Side-chain replacements in a minibinder against restriction endonuclease subunit S

The target was restriction endonuclease subunit S from Actinomycetes, or possibly one domain of it.

Target sequence: MPCIHYGQIYTKYGLFASKSYTFIDSECASKQRFAHKNDIVMAVTSENIEDVCKCVAWFGEEDAAVSGHSAIIRHNQNAKYLVYYFHSSMFFLQKKKLAHGTKVIEVTPSDLLDVKIPVPPLEVQRQIVQILDRFDALCNDLTQGLPAEIEARRKQYEYYRDQLLTFKRA

Starting binder: DIDDFMKNLAKKLRLLFKDIMKFFKKDKKKRKLLRELRRIFREAMRLIRRFLASKDPKEKEEYYKKTLEKGNEFLDMVEYIMSTK

Co-folded model of the target and the binder:
Amino acid sequence: MPCIHYGQIYTKYGLFASKSYTFIDSECASKQRFAHKNDIVMAVTSENIEDVCKCVAWFGEEDAAVSGHSAIIRHNQNAKYLVYYFHSSMFFLQKKKLAHGTKVIEVTPSDLLDVKIPVPPLEVQRQIVQILDRFDALCNDLTQGLPAEIEARRKQYEYYRDQLLTFKRA
Amino acid sequence: DIDDFMKNLAKKLRLLFKDIMKFFKKDKKKRKLLRELRRIFREAMRLIRRFLASKDPKEKEEYYKKTLEKGNEFLDMVEYIMSTK
């Protein structure tokens, strides 16, 4: 059964996921809370203000078990729209006011009730998501192309360098 | 009120524009395309600023529509630049 650990939300997941990085047994899963398809899973504790309240929209076909230190947000809006908002600067300003603690920073579920979210018509939400998704896809393509090309060039250089060193030793 | 999303769009425009210019700045074959991309970028940013400054709901709706159009035009140009050799 898929499992979402709160620390993975701000270290491993992007804004949306249909697969988890970890799994648990069905016996362990019987004691857990579950995210359904379209739910948002938010890390409500972290060691820093930047990572607290980072979240992921779960689009997996199976329910995902959710670890402690996480909130499950059920909604009737566009899930991607909400996740984009929760990663925006205006939400960041709100979470700074709501967050508690110094070494372990927390925004409780009751604190989240005070969050103000603009809720335009669903079609406007869809339009915003569509253009933001295009931006993210292109940014990721460019970023992935750059690291992969650099890695390939480094491997090619190391191969030829090693061959030269082998001839010198021989 | 979708001001936050327009501010986020402006940030994404700036980041993607910076990355494209950095990646292709020494590619002489694409110099004209990069100039056109800069023109489109500046227009999109202008439309966002006008949207954020406006107090008139009808004016804001018009700038919203124009911003989405120009934003998609920017993305179309980026896709073209990335796909050409």

All structures and effects described here come from a structure prediction model, and real binding may differ.

1. The first mutant changed aspartate 4 to threonine, lysine 12 to tyrosine, aspartate 19 to serine and phenylalanine 74 to serine. Computed binding went down, and the starting binder remained the working design. The mutant could not be placed reliably, but tyrosine could not have kept Lys12's salt bridge to target Asp136, one possible cost.

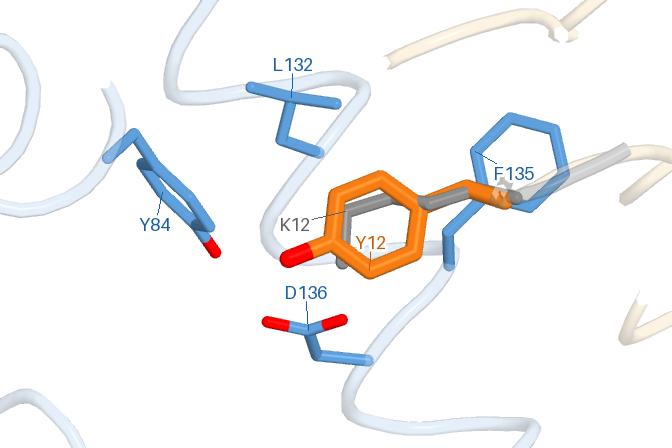
Lysine 12 to tyrosine beside target Leu132, Phe135 and Asp136, with the old side chain gray, the new one orange and target residues blue. The close-ups each come from a single predicted structure, whose polar contacts are dashed; the text goes by what most predictions agree on, which may be fewer bonds.

2. Replacing aspartate 4 with serine, lysine 11 with serine, leucine 15 with phenylalanine and phenylalanine 23 with lysine strengthened the modelled interaction. Phe15 reached target Cys139, where leucine had made no steady contact, while Lys23 kept target Leu142 but lost Leu146. The added nonpolar contact may have helped. All four replacements entered the working design.

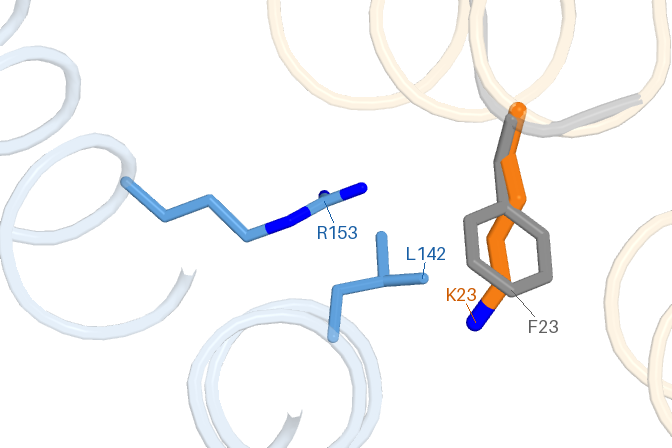
Phenylalanine 23 to lysine, with target Leu142 and Arg153.

3. With phenylalanine 5 changed to methionine and lysine 12 to phenylalanine, computed binding held level. The binder shifted: Met5 met target Phe167, and Phe12 traded the salt bridge for target Ile131, Tyr160 and Leu164. Gains and losses apparently balanced, and neither replacement was kept.

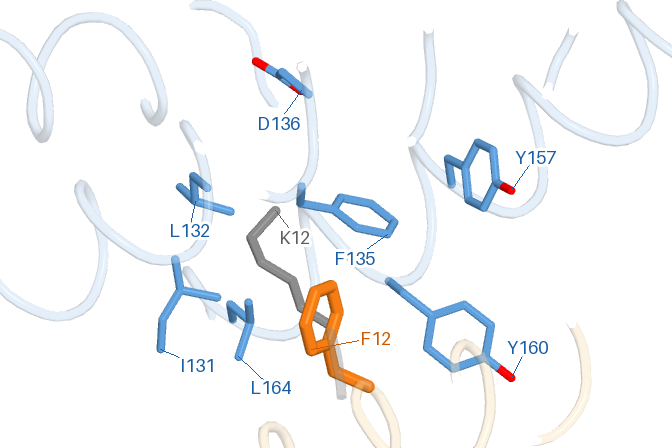
Lysine 12 to phenylalanine among target Ile131, Phe135, Asp136, Tyr160 and Leu164.

4. A mutant combining leucine 75 to phenylalanine with aspartate 76 to tyrosine was predicted to bind far more weakly and was dropped. Its position on the target was uncertain. Asp76 had formed a salt bridge with target Arg134, so losing its charge was a plausible cause.

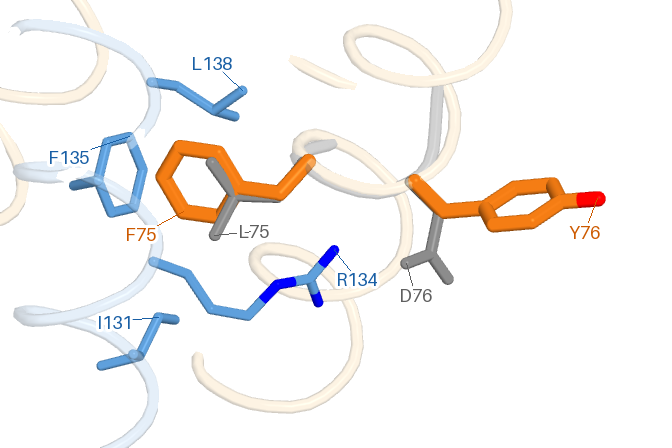
Leucine 75 to phenylalanine and aspartate 76 to tyrosine, near target Arg134, Phe135 and Leu138.

5. Asparagine 72 to glutamine and methionine 82 to arginine sent computed binding sharply down, with no dependable placement, and were discarded. Asn72 had hydrogen-bonded to target Arg134, and Met82 had rested against target Leu142. A longer amide might have missed that bond, and arginine might have suited the leucine poorly.

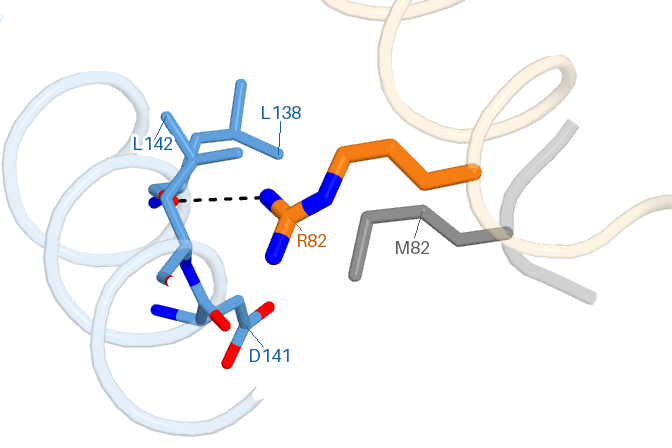
Methionine 82 to arginine, with target Leu138, Asp141 and Leu142.

6. The next mutant changed aspartate 1 to alanine, leucine 9 to aspartate, valine 78 to glutamate and methionine 82 to tryptophan. The modelled interaction became much weaker, and none was retained. No reliable complex emerged, but Leu9 had covered target Ile131 and Phe135, and Val78 target Leu138. Burying carboxylates against such nonpolar groups would probably have been costly.

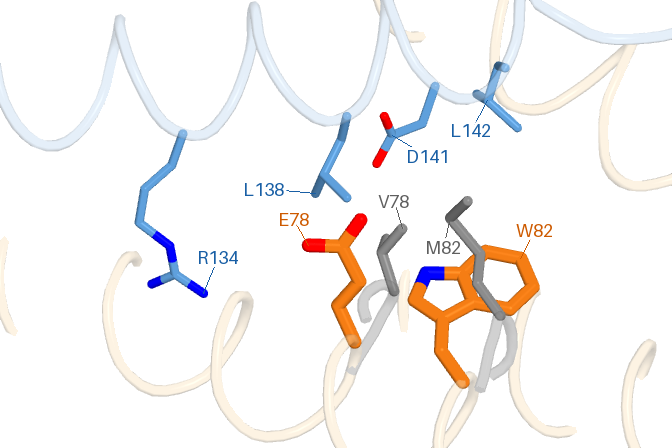
Methionine 82 to tryptophan and valine 78 to glutamate, near target Leu138 and Leu142.

7. Aspartate 19 to proline, together with phenylalanine 74 to tyrosine, greatly lowered computed binding and left the placement unresolved. In the working design, which stayed unchanged, Asp19 had paired with target Arg153 and Phe74 had touched target Phe135. Proline lacks a backbone amide hydrogen and may have disrupted the binder's first helix.

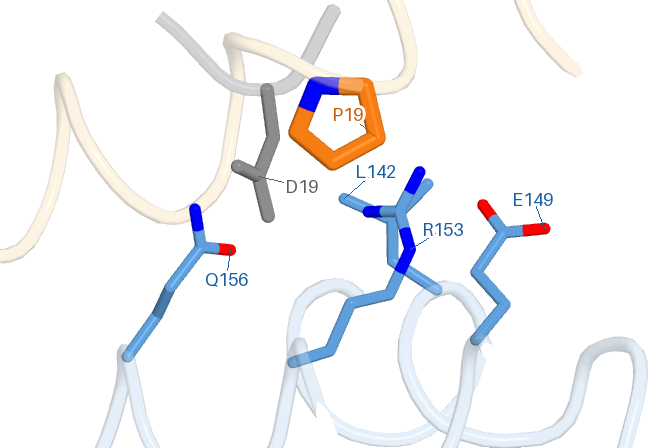
Aspartate 19 to proline, with target Leu142, Glu149 and Arg153.

8. The mutant carrying leucine 9 to isoleucine and aspartate 19 to serine was predicted to bind more tightly and became the working design. Ile9 stayed against target Ile131 and Phe135, while Ser19 gave up the salt bridge to target Arg153 and only grazed Leu142. That bridge was evidently dispensable, but the contacts did not explain the gain.

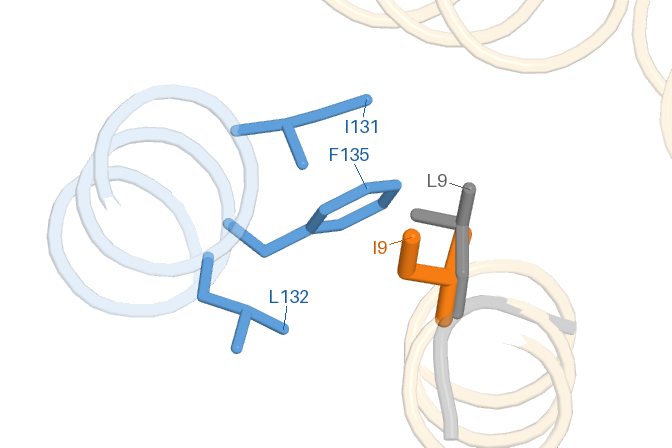
Leucine 9 to isoleucine beside target Ile131, Leu132 and Phe135.

9. When isoleucine 2 was changed to asparagine, asparagine 72 to aspartate, leucine 75 to phenylalanine and tyrosine 80 to lysine, computed binding fell steeply. The mutant had no trustworthy placement and was set aside. Ile2 had lain against target Pro120 and Ile128, which polar asparagine might have suited poorly, and the hydrogen-bond partner of target Arg134 at position 72 was also altered.

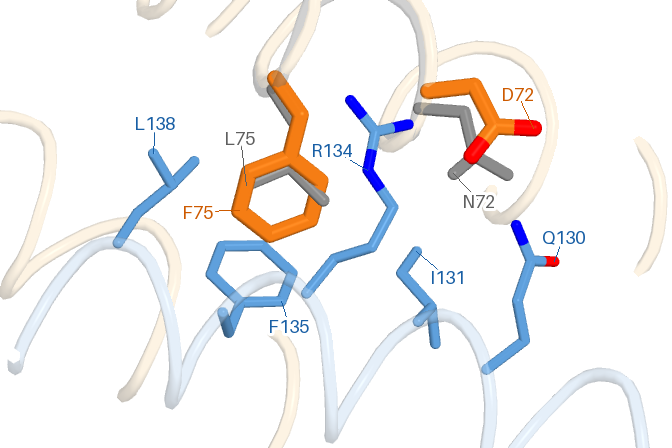
Leucine 75 to phenylalanine and asparagine 72 to aspartate, near target Ile131, Arg134 and Leu138.

10. Changing leucine 68 to phenylalanine and leucine 75 to phenylalanine weakened the modelled interaction, so the working design stood. The rings added contacts with target Ile128 and Ile131, respectively, but the binder shifted. Its Lys12 lost the bridge to target Asp136, and its Leu13 left target Phe135. Together, the rings may have been too bulky for the existing fit.

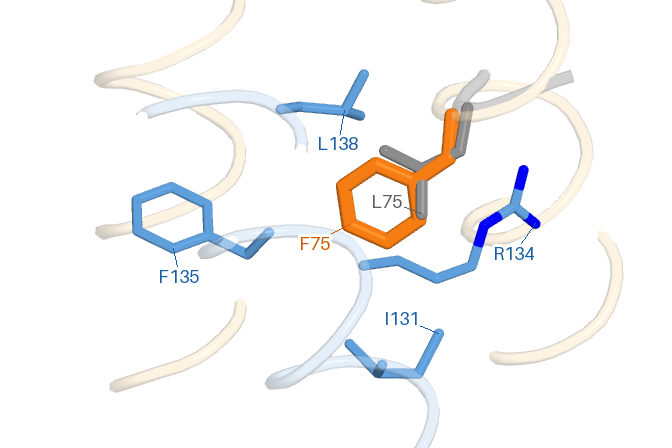
Leucine 75 to phenylalanine amid target Ile131, Arg134, Phe135 and Leu138.

11. Another mutant combined aspartate 1 to glutamate, phenylalanine 15 to methionine, leucine 16 to isoleucine and phenylalanine 74 to aspartate. It was predicted to bind more weakly and was not kept. Met15 and Ile16 preserved the earlier contacts, but Asp74 no longer held target Phe135, and binder Ile20 lost target Leu142. Reduced nonpolar coverage was a possible cause.

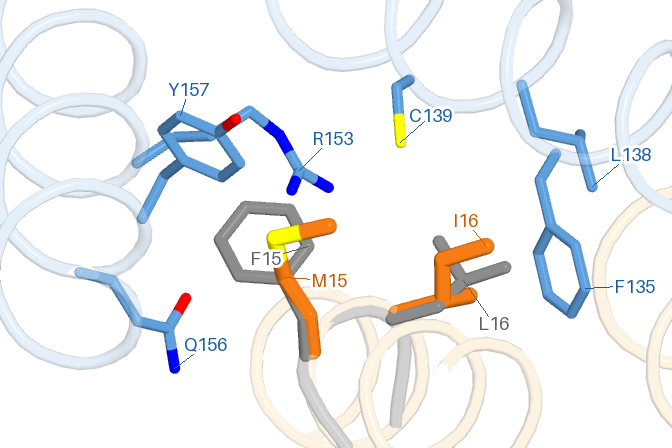
Leucine 16 to isoleucine and phenylalanine 15 to methionine, with target Phe135, Leu138 and Cys139.

12. Lysine 12 to isoleucine was paired with leucine 75 to phenylalanine. Computed binding went up, and both joined the working design. Ile12 gave up the salt bridge and lay among target Phe135, Tyr160 and Leu164, while Phe75 exchanged target Phe135 for Ile131. The binder shifted, its Asp1 gaining a backbone hydrogen bond to target Lys168 and its Ile2 reaching target Phe167. Phe75 had appeared in three mutants with weaker predicted binding, so its value probably depended on the accompanying replacements.

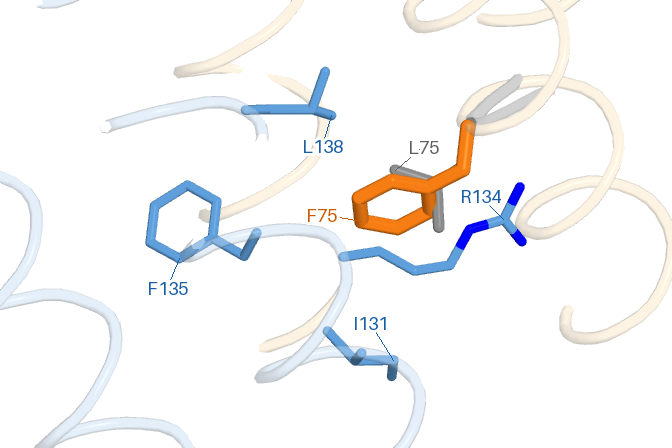
Leucine 75 to phenylalanine, shown with target Ile131, Arg134, Phe135 and Leu138.

13. Aspartate 1 to serine and serine 11 to lysine left the modelled interaction essentially unchanged and were not adopted. Ser1 kept the bond to target Lys168, as expected for one made between backbones. Lys11 remained against target Tyr160 and added a hydrogen bond to Gln163, without evident benefit.

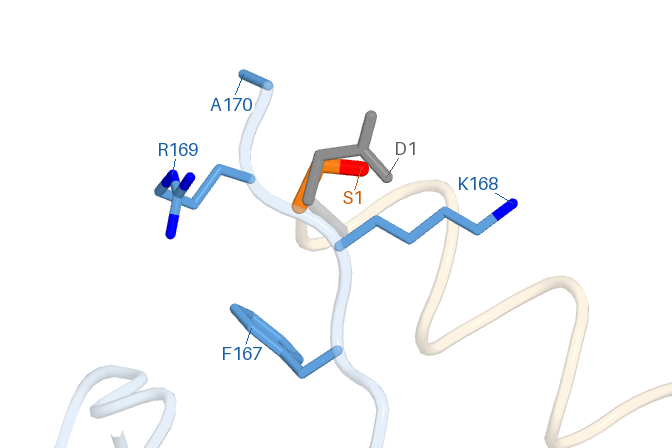
Aspartate 1 to serine beside target Phe167, Lys168 and Ala170.

14. With lysine 18 changed to arginine and glutamate 79 to phenylalanine, the binder was predicted to bind much more weakly. It could not be positioned with confidence and was dropped. Lys18 had made no steady contact, whereas Glu79 had formed a salt bridge with target Arg134, making the lost carboxylate the likelier cause.

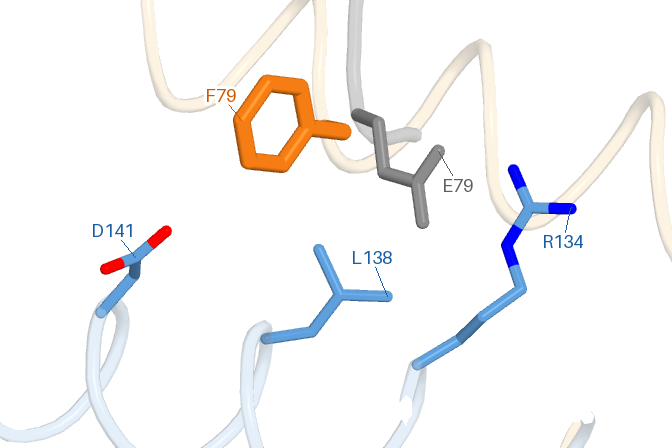
Glutamate 79 to phenylalanine, with target Arg134, Leu138 and Asp141.

15. Asparagine 8 to proline and serine 11 to lysine lowered computed binding and were not retained. Pro8 lost asparagine's hydrogen bond to the backbone of target Gln163, and the binder's N-terminal residues lost their contacts with target Phe167 and Lys168. Since Lys11 had been tolerated in mutant 13, proline distorting the helix was the more probable explanation.

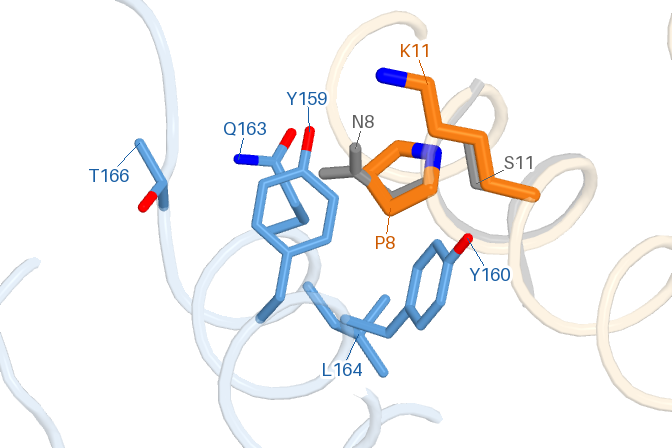
Asparagine 8 to proline and serine 11 to lysine, near target Tyr160, Gln163 and Leu164.

The best design was mutant 12, which accumulated the replacements of mutants 2, 8 and 12. It was confidently placed and predicted to bind far more tightly than the starting binder.

Final binder: DIDSFMKNIASILRFLFKSIMKKFKKDKKKRKLLRELRRIFREAMRLIRRFLASKDPKEKEEYYKKTLEKGNEFFDMVEYIMSTK

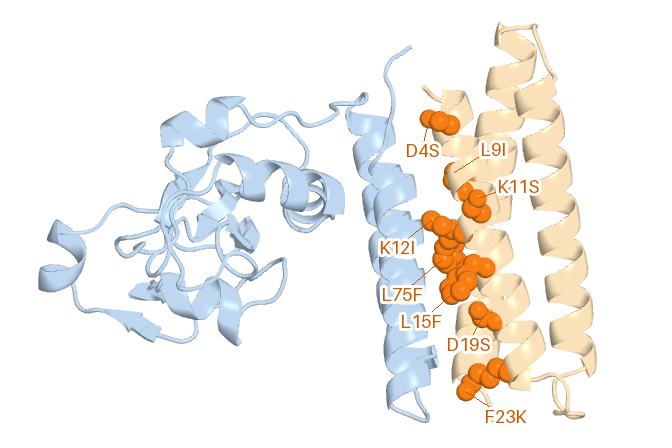
The final complex, with the target pale blue, the binder pale orange and side chains that differ from the start as orange spheres.

The predictions favored nonpolar side chains on two binder helices. In the first, Phe5, Ile9, Ile12, Phe15 and Leu16 covered a target surface that included Ile131, Phe135, Tyr160 and Leu164. In the third, Phe75, Val78 and Met82 lay along target Ile131, Leu138 and Leu142. Polar groups belonged where they had partners: binder Asn72, Asp76 and Glu79 around target Arg134, and binder Asn8 at the backbone of target Gln163. Salt bridges to target Asp136 and Arg153 were dispensable. Although no replacement was tested alone, the predictions argued against prolines in the first helix, charges at positions 9, 74, 78 and 82, added bulk at both 68 and 75, and removal of the acidic partners of target Arg134.